# Designing a nanobody against a NarL/FixJ family response regulator

The target is a DNA-binding NarL/FixJ family response regulator from Actinomycetes, possibly a single domain of it.

Target sequence: MRGKGPSSAVAVHVAVVDPLPMFQQGVATVLAAAGYAVEEPADVLAWVRRDSRVVVLLTLGGEREWDLLGQLRGKEPAPAVIALLEEGAPVGLGVRAVRAGARSVLWRQVTAGALRRTVDATVDGQAVLPSVVAAALAAGTPTTAGRQSRLSEEQLSWLRRLAVGVTVAQLADDVGYSERAMYRLLHAVYQEMGVRTRVQAIMQAQDSGWLRPETGGPTAGPPGRG

Starting nanobody, numbered sequentially rather than by an antibody scheme: EVQLVESGGGVVQPGGSLRLSCAASGFTFSDHVMYWYRQAAGIERELIASIYSDGSLYYVDSVKGRFTISRDNSENTMYLQMNSLRAEDTGLYYCAALIRSGSPSRVYKIYWGQGTLVTVSS

In silico complex, binder last:
């Protein structure tokens, strides 16, 4: 139940950040009918500084919106963000959205009922995720940038060493391969990752969270990540 | 001041027809999407039909083929022609308008009429 203090009820404010006016209008219809104060802010980063409770519906259509999600996470206090992904998006994008700061994830092909339930739950402090995204988070699945299970622990250690400035020649010497063999082995790693250069491989691995050190020897479990 | 006034409700037998009207004022009617909602006793208000400024229409499945939404922009009036009425169509019928205002940031507000009662009784 909303409404407290003086006779004016305090509305929960919802920002809709999406490039399509018809989608914005459909969302606004559903949520305004449910009692939410719906806005299309020109600058959502400034908008979230208001003194009211806020929720941001953010369609993740490109790099700018992914950057915006990260910037919203950095706000104090951080607003609740519902990430919207296109129908058919890989499950790993949903995982990435949650790890980047989204509280809830919806496919953009959403019914009015599902939209309203998700906003209600998010306002109440809960997270709503498609079941496949929740399952992938529970399994520790990395982002869609790559699959951690495709590279061996040894191959990941090579990338970690390269990322801190070890040269290929030094790496080869350290692990007991000729430099020619090391280049061939690293080429196979790059090919598995879908990139062509050492710099690209390091950047992708860093973006995927693969460059964090392992916790230790055979008795250590995998590192936890939220 | 935005005002929406419904009329045309009444008592009708199953299979009968009614025409609801919604007179609108206080905004540029032709620029805005208009809605009909229905509320049966003990149930949340549900959207049943929409008419957009470009003439696009939406109907919920339960009324498709029986109800026709239309608008007359010269009279600032929206209509709902309801044919082949059933007992399940009994309820309060509300018109609604979603008004967008402000620049460069936009704010949405939904306005409601008072409702007009439709009773379909055998």
């Amino acid at each position: 139940m909303r409404g407290k203090g003086p006779s004016s009820a305090v509305a929960v404010h919802v920002a809709v950040v999406d490039p399509l006016p018809m989608f914005q209008q459909g969302v606004a219809t559903v949520l305004a009918a449910a009692g939410y104060a719906v806005e299309e802010p020109a600058d959502v980063l400034a908008w979230v500084r208001r003194d009211s409770r806020v929720v941001v519906l953010l369609t993740l259509g490109g790099e700018r919106e992914w950057d915006l999600l990260g910037q919203l996470r950095g706000k104090e206090p951080a607003p609740a963000v519902i990430a919207l992904l296109e129908e058919g998006a890989p499950v790993g994008l949903g995982v990435r959205a949650v790890r980047a700061g989204a509280r809830s994830v919806l496919w953009r092909q959403v019914t009015a009922g599902a939209l309203r339930r998700t906003v209600d739950a998010t306002v109440d402090g809960q997270a709503v995720l498609p079941s496949v995204v929740a399952a992938a988070l529970a399994a520790g699945t990395p982002t869609t940038a790559g699959r951690q299970s495709r590279l061996s622990e040894e191959q990941l250690s090579w990338l970690r060493r390269l990322a801190v400035g070890v040269t290929v020649a030094q790496l080869a010497d350290d692990v007991g391969y000729s430099e020619r063999a090391m280049y061939r082995l690293l080429h196979a790693v790059y090919q598995e990752m879908g990139v062509r250069t050492r710099v690209q491989a390091i950047m992708q691995a860093q973006d995927s969270g693969w460059l964090r050190p392992e916790t230790g020897g055979p008795t250590a479990g995998p590192p936890g990540r939220g | 001041e935005v005002q929406l006034v419904e009329s045309g409700g009444g008592v009708v037998q199953p299979g009968g027809s009614l025409r609801l009207s919604c007179a609108a004022s206080g905004f540029t009617f032709s620029d805005h999407v208009m809605y009909w909602y229905r509320q049966a006793a003990g149930i949340e208000r549900e959207l049943i039909a929409s008419i957009y400024s470009d003439g696009s229409l939406y109907y919920v499945d339960s009324v498709k083929g029986r109800f026709t939404i239309s608008r007359d922009n010269s009279e600032n009036t929206m209509y709902l022609q309801m044919n082949s009425l059933r007992a399940e169509d009994t309820g309060l019928y509300y018109c609604a308008a979603l008004i967008r205002s402000g620049s460069p940031s936009r704010v949405y507000k939904i306005y409601w009429g008072q409702g007009t009662l439709v009773t379909v009784s055998s």

Every structure and binding outcome described here comes from computation, with no experimental measurement behind it.

## CDR3 along the target's strand

The first candidate changes the nanobody's S to D at position 105 and R to K at position 106. Against the starting sequence, it is predicted to bind tighter.

Like the serine, D105 rests on target P41 and hydrogen bonds to the backbone of target A42. K106 keeps the backbone pairing with target E40 but lacks the arginine's salt bridge. D105 also brings a negative charge near target E39, and binder P104 loses its packing against target A42, so the contacts do not explain the gain. Both changes are carried forward into the parent sequence, the best design so far, on which each new candidate is built.

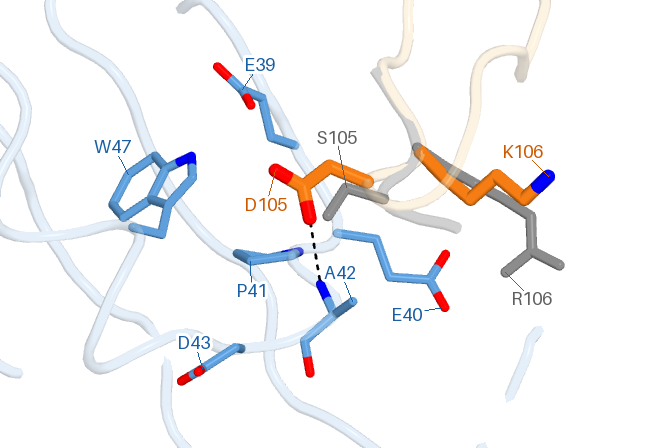
S to D at position 105 and R to K at position 106 near target E39 to D43, with old side chains gray, new ones orange and target residues blue. Here and below, any dashes link polar atoms that lie close in one sampled model; the discussion ignores those that don't recur across predictions.

The next candidate changes K to V at position 106 and Y to R at position 108. All told, it is expected to bind far more weakly, and it is set aside.

In the parent sequence, Y108 lies against target A28 and V38, pairs its backbone with V38 and hydrogen bonds to target E40. Arginine may be a poor substitute for a ring on that nonpolar patch. The candidate has no reliable modelled placement, however, and the valine could also contribute.

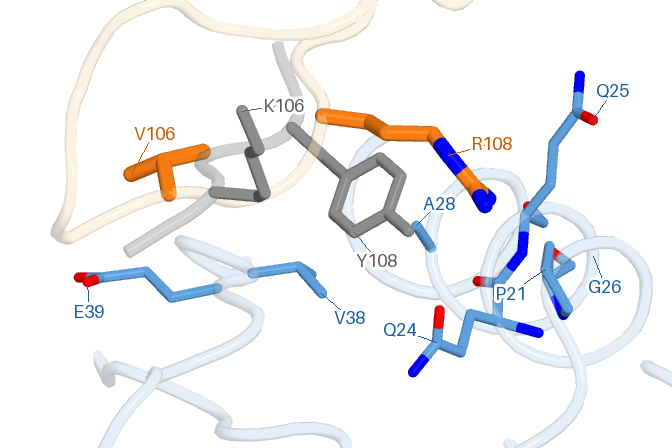
Y to R at position 108 and K to V at position 106, overlaid on the parent's pose near target Q25, A28, V38 and E39.

## The face of the target's helix

Y to R at position 35, in CDR1, comes with I to V at position 110. Predicted target engagement is greatly reduced relative to the parent sequence.

Binder Y35 touches and hydrogen bonds to target T29, while binder I110 covers target A32 and A33. The candidate cannot be placed with confidence, but a charge against the helix and a shorter side chain over the alanines are both plausible costs.

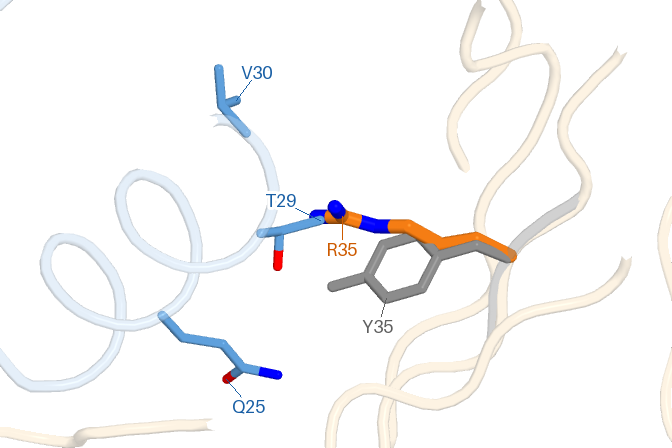
Y to R at position 35, overlaid on the parent's pose near target Q25, T29 and V30.

Another candidate changes Y to H at position 35 and I to D at position 110. Compared with the parent sequence, its modelled binding is far weaker.

No dependable complex emerges. Histidine may not reach target T29 as tyrosine does, and the methyl groups of target A32 and A33 offer aspartate nothing to replace the water it would shed on burial.

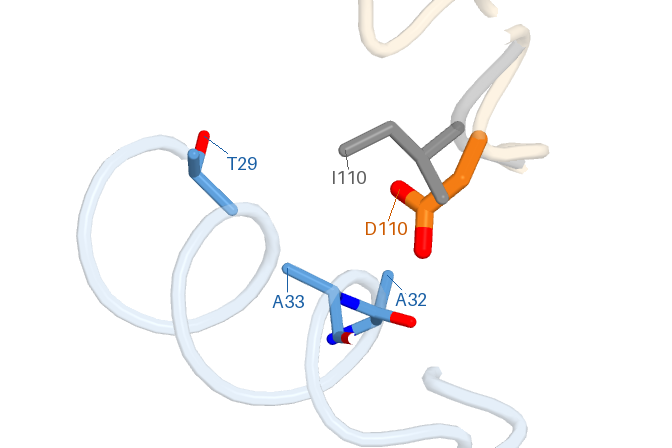
I to D at position 110, overlaid on the parent's pose near target T29, A32 and A33.

Y to R at position 108 is now paired with I to D at position 110. Overall, this candidate is predicted to bind much more weakly.

Both changes put a charge where the parent sequence makes nonpolar contact, with target A28 and V38 in one case and A32 and A33 in the other. That mismatch is a likely cause, although the new contacts cannot be established.

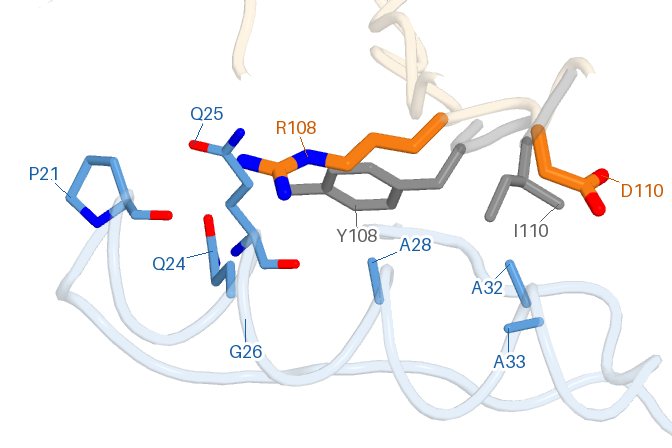
Y to R at position 108 and I to D at position 110, overlaid on the parent's pose near target Q25, A28, A32 and A33.

## The strand and its adjoining loop

The next changes are P to L at position 104 and V to E at position 107. Their computed effect is a large drop in target engagement.

Binder P104 only grazes target A42, whereas binder V107 lies against target E39. A glutamate at 107 would set two acids side by side. Repulsion is therefore a reasonable guess, with no trustworthy pose to confirm it.

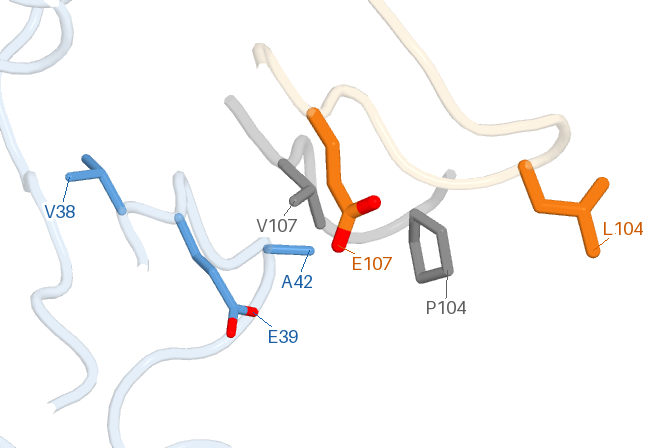
V to E at position 107 and P to L at position 104, overlaid on the parent's pose near target V38, E39 and A42.

V to H at position 107 accompanies Y to M at position 108. Set against the parent sequence, the candidate is predicted to bind far less tightly.

Its position on the target is uncertain. Valine favors an extended backbone, which may help it lie along target E39. Methionine remains hydrophobic, but lacks both the flat ring of Y108 and a hydroxyl to offer target E40. Either loss could matter.

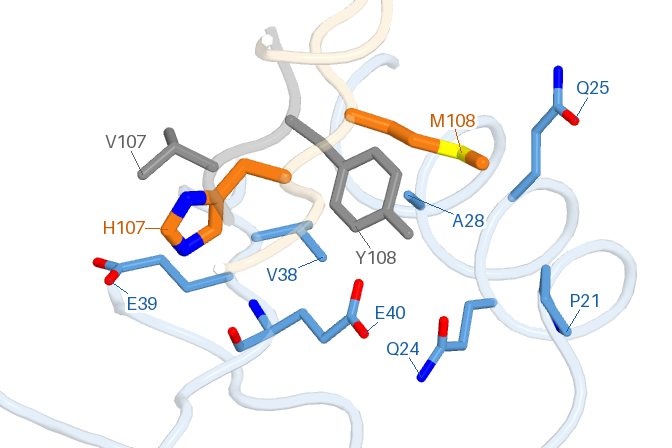
Y to M at position 108 and V to H at position 107, overlaid on the parent's pose near target A28, V38, E39 and E40.

The following candidate changes D to T at position 105 and K to R at position 106. All told, it is expected to bind more weakly.

T105 retains the contacts with target P41 and A42 and removes the like charge beside target E39. R106 keeps the backbone pairing with target E40, though without the salt bridge it makes in the starting design, and binder P104 settles back against target A42. These contacts give no clear reason for the decline. The parent sequence keeps D105 and K106.

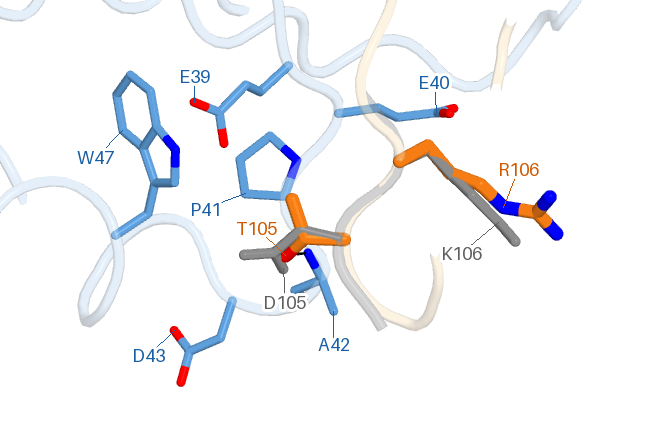
D to T at position 105 and K to R at position 106, near target E39, E40, P41 and A42.

## Across the helix, strand and loop

L to M at position 98 is combined with Y to N at position 108. Modelled engagement falls far below that of the parent sequence.

Binder L98 sits against target Q25, A28 and T29, sharing A28 with binder Y108. A more flexible methionine and a small polar asparagine may loosen this cluster, but no reliable structure shows how.

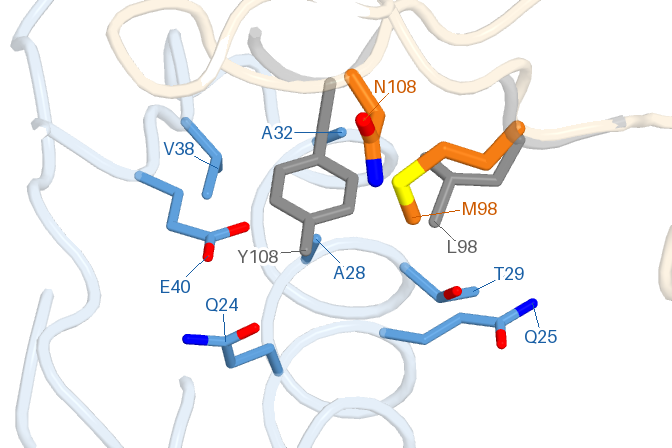
Y to N at position 108 and L to M at position 98, overlaid on the parent's pose near target Q25, A28, T29 and V38.

Next come R to L at position 100 and P to L at position 104. Relative to the parent sequence, predicted binding is far weaker.

Binder R100 forms a salt bridge with target E40, which leucine cannot make. The candidate's placement is uncertain, and leucine at 104 also appears in an earlier weakened candidate, so the lost charge cannot take all the blame.

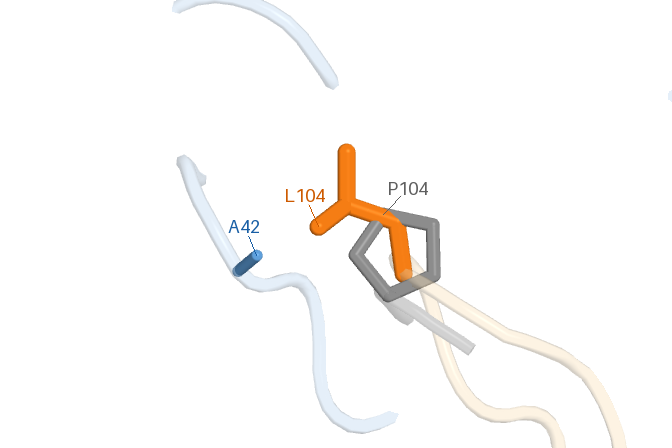
P to L at position 104, beside target A42.

Another candidate changes Y to S at position 35 and P to M at position 104. Overall, it is predicted to bind far more strongly.

S35 gives up the tyrosine's hydrogen bond and scarcely reaches target T29, but other binder residues move in. Y37 hydrogen bonds to the T29 backbone, L47 rests against T29, and V33 gains contact with target Q25. Meanwhile M104 packs against target A42, which proline only brushes.

Removing a bulky ring may let the framework approach the helix, while methionine extends the reach of CDR3. Neither change is tested alone, so the credit stays with the pair. Both enter the parent sequence.

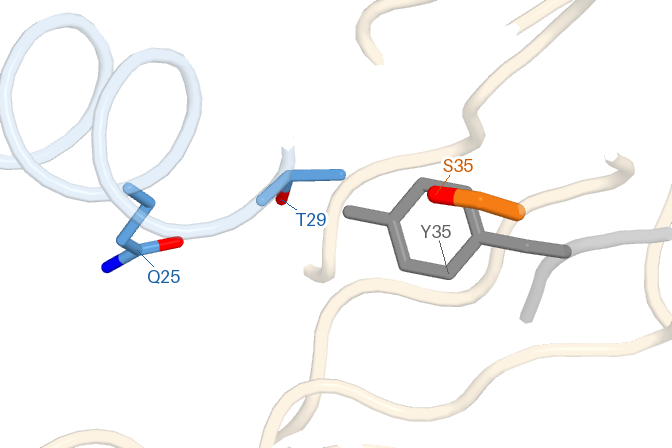
Y to S at position 35, near target Q25 and T29.

On this parent sequence, the changes are L to W at position 98 and K to H at position 106. Expected target engagement is sharply reduced.

Tryptophan may be too large for the space leucine fills against target Q25, A28 and T29. Histidine could still pair its backbone with target E40, but carries less positive charge beside that acid. Without a credible pose, both ideas remain inferences.

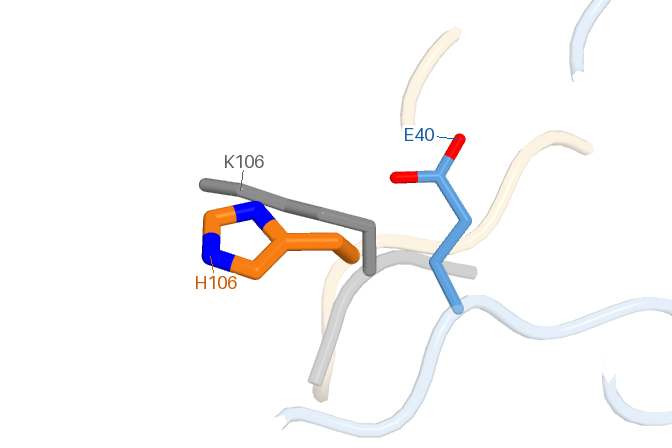
K to H at position 106, overlaid on the parent's pose beside target E40.

## CDR1, CDR2 and the CDR3 contacts beside them

D to L at position 54 comes with Y to I at position 108. Against the parent sequence, the candidate is computed to bind far more weakly.

Binder D54 touches target M22, and binder Y108 now spans target Q25, A28, V38 and E40. Leucine seems chemically compatible with methionine, whereas isoleucine lacks tyrosine's reach and hydroxyl. This casts suspicion on position 108, though the new contacts are unresolved.

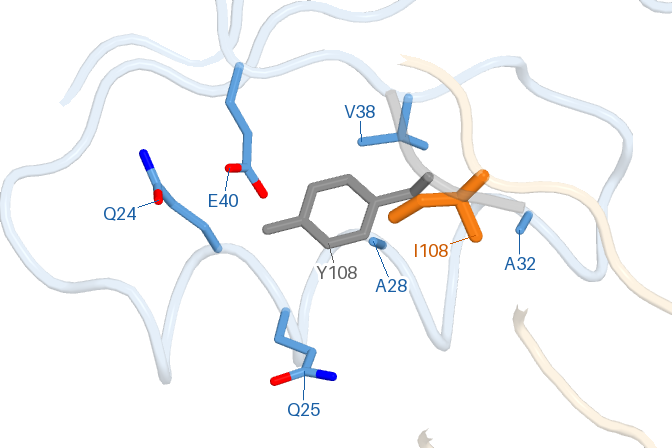
Y to I at position 108, near target Q25, A28, V38 and E40.

The next candidate changes D to Y at position 105 and Y to F at position 108. All told, its predicted binding is much weaker.

Y105 lies against target P41 and W47 but loses the hydrogen bond to the target's A42 backbone. F108 keeps its contacts with target Q25, A28 and V38, yet no longer touches or hydrogen bonds to E40. Binder V33 and M104 also lose their packing. The added aromatic contact apparently does not repay these losses.

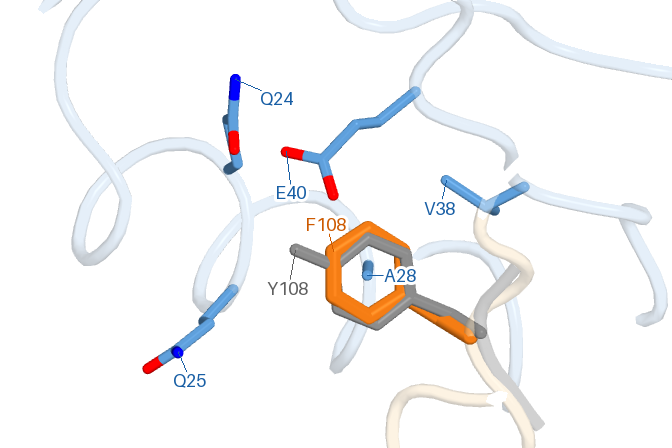
Y to F at position 108, near target Q25, A28, V38 and E40.

Y to N at position 52 is paired with I to T at position 110. Modelled engagement is greatly reduced relative to the parent sequence.

Binder Y52 covers target M22, Q25 and G26. N52 still touches M22 and gains a hydrogen bond to Q25, but covers less of the helix, while T110 hardly reaches target A32 and A33. Binder L47 and M104 lose their packing, and the salt bridge from binder E44 to target R116 disappears. The smaller polar side chains may unsettle the whole interface.

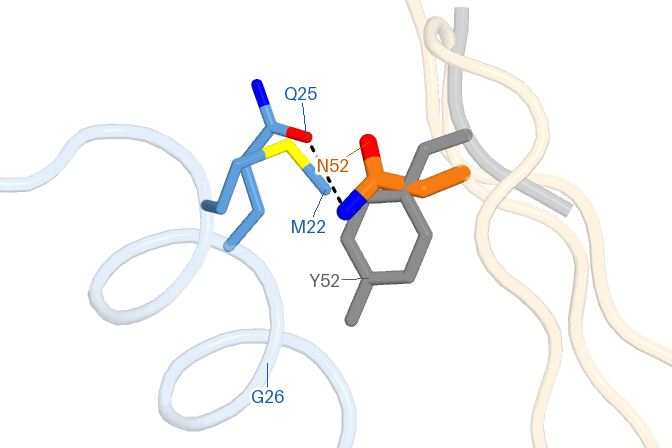
Y to N at position 52, near target M22, Q25 and G26.

S to R at position 35 accompanies Y to D at position 108. Compared with the parent sequence, expected binding is far weaker.

The candidate has no convincing placement. Arginine restores bulk near target T29, perhaps holding the framework away, while aspartate removes the ring at 108 and would bring a like charge toward target E40.

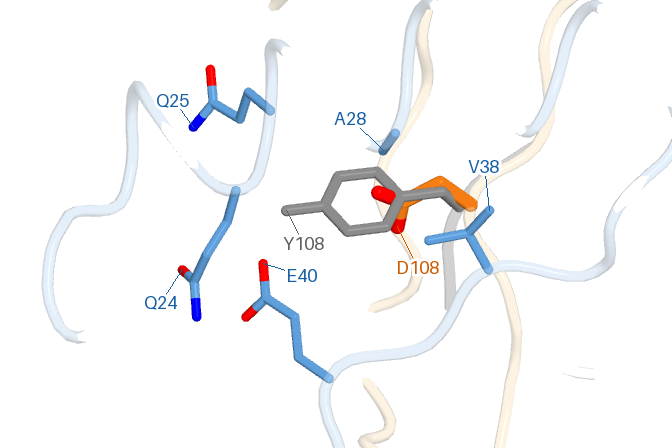
Y to D at position 108, overlaid on the parent's pose near target Q25, A28, V38 and E40.

Another candidate changes V to I at position 33 and R to E at position 100. Overall, it is predicted to bind far more weakly.

Binder V33 rests on target Q25, whereas I33 only skims target T29. At position 100, the salt bridge to target E40 gives way to a glancing contact with Q25, and binder Y108 loses its packing on both residues. Charge reversal may displace CDR3, although the larger residue at 33 could contribute.

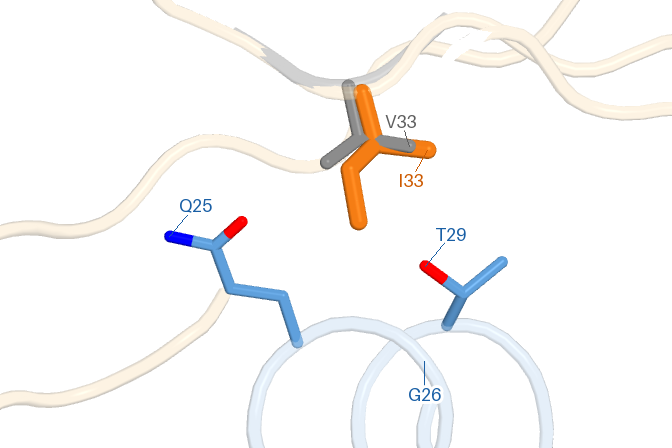
V to I at position 33, near target Q25, G26 and T29.

## The whole interface

The best design combines Y to S at position 35, P to M at position 104, S to D at position 105 and R to K at position 106. It is predicted to bind far better than the starting nanobody, with moderate confidence in the modelled interface.

Final sequence: EVQLVESGGGVVQPGGSLRLSCAASGFTFSDHVMSWYRQAAGIERELIASIYSDGSLYYVDSVKGRFTISRDNSENTMYLQMNSLRAEDTGLYYCAALIRSGSMDKVYKIYWGQGTLVTVSS

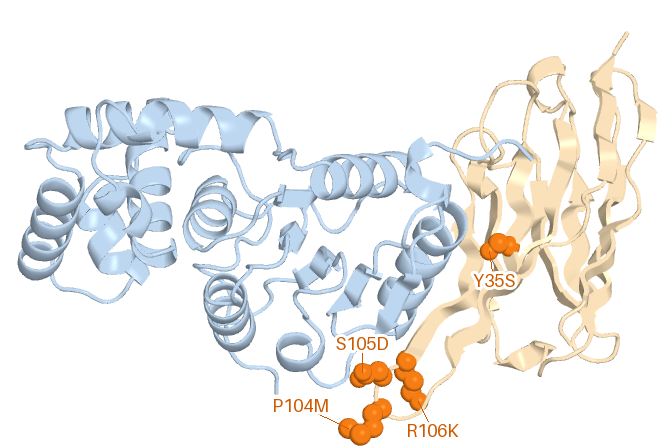
The final complex, with the target pale blue, the binder pale orange and side chains that differ from the start as orange spheres.

The predictions favor a binder that covers the target's helix with nonpolar surface and pairs its backbone with the neighboring strand through positions 106 and 108. Because changes come in pairs, preferences at single positions are inferences. Tyrosine at 108 links the two surfaces, offering a ring to target A28 and V38 and a hydrogen bond to target E40. Every candidate that replaces it fares far worse, even with phenylalanine.

Along the helix, the favored binder has an aromatic Y52, aliphatic V33, L98 and I110, and a small residue at 35 that leaves room for Y37 and L47 to approach. Along the strand and loop, it has a positive R100 for target E40, V107 against target E39, M104 against target A42, and the D105 and K106 pair, whose advantage the contacts leave unexplained.

The predictions discourage charged or small polar side chains at 108 and 110, bulk at 35, a much larger residue at 98, and acids at 100 or 107 facing the target's glutamates.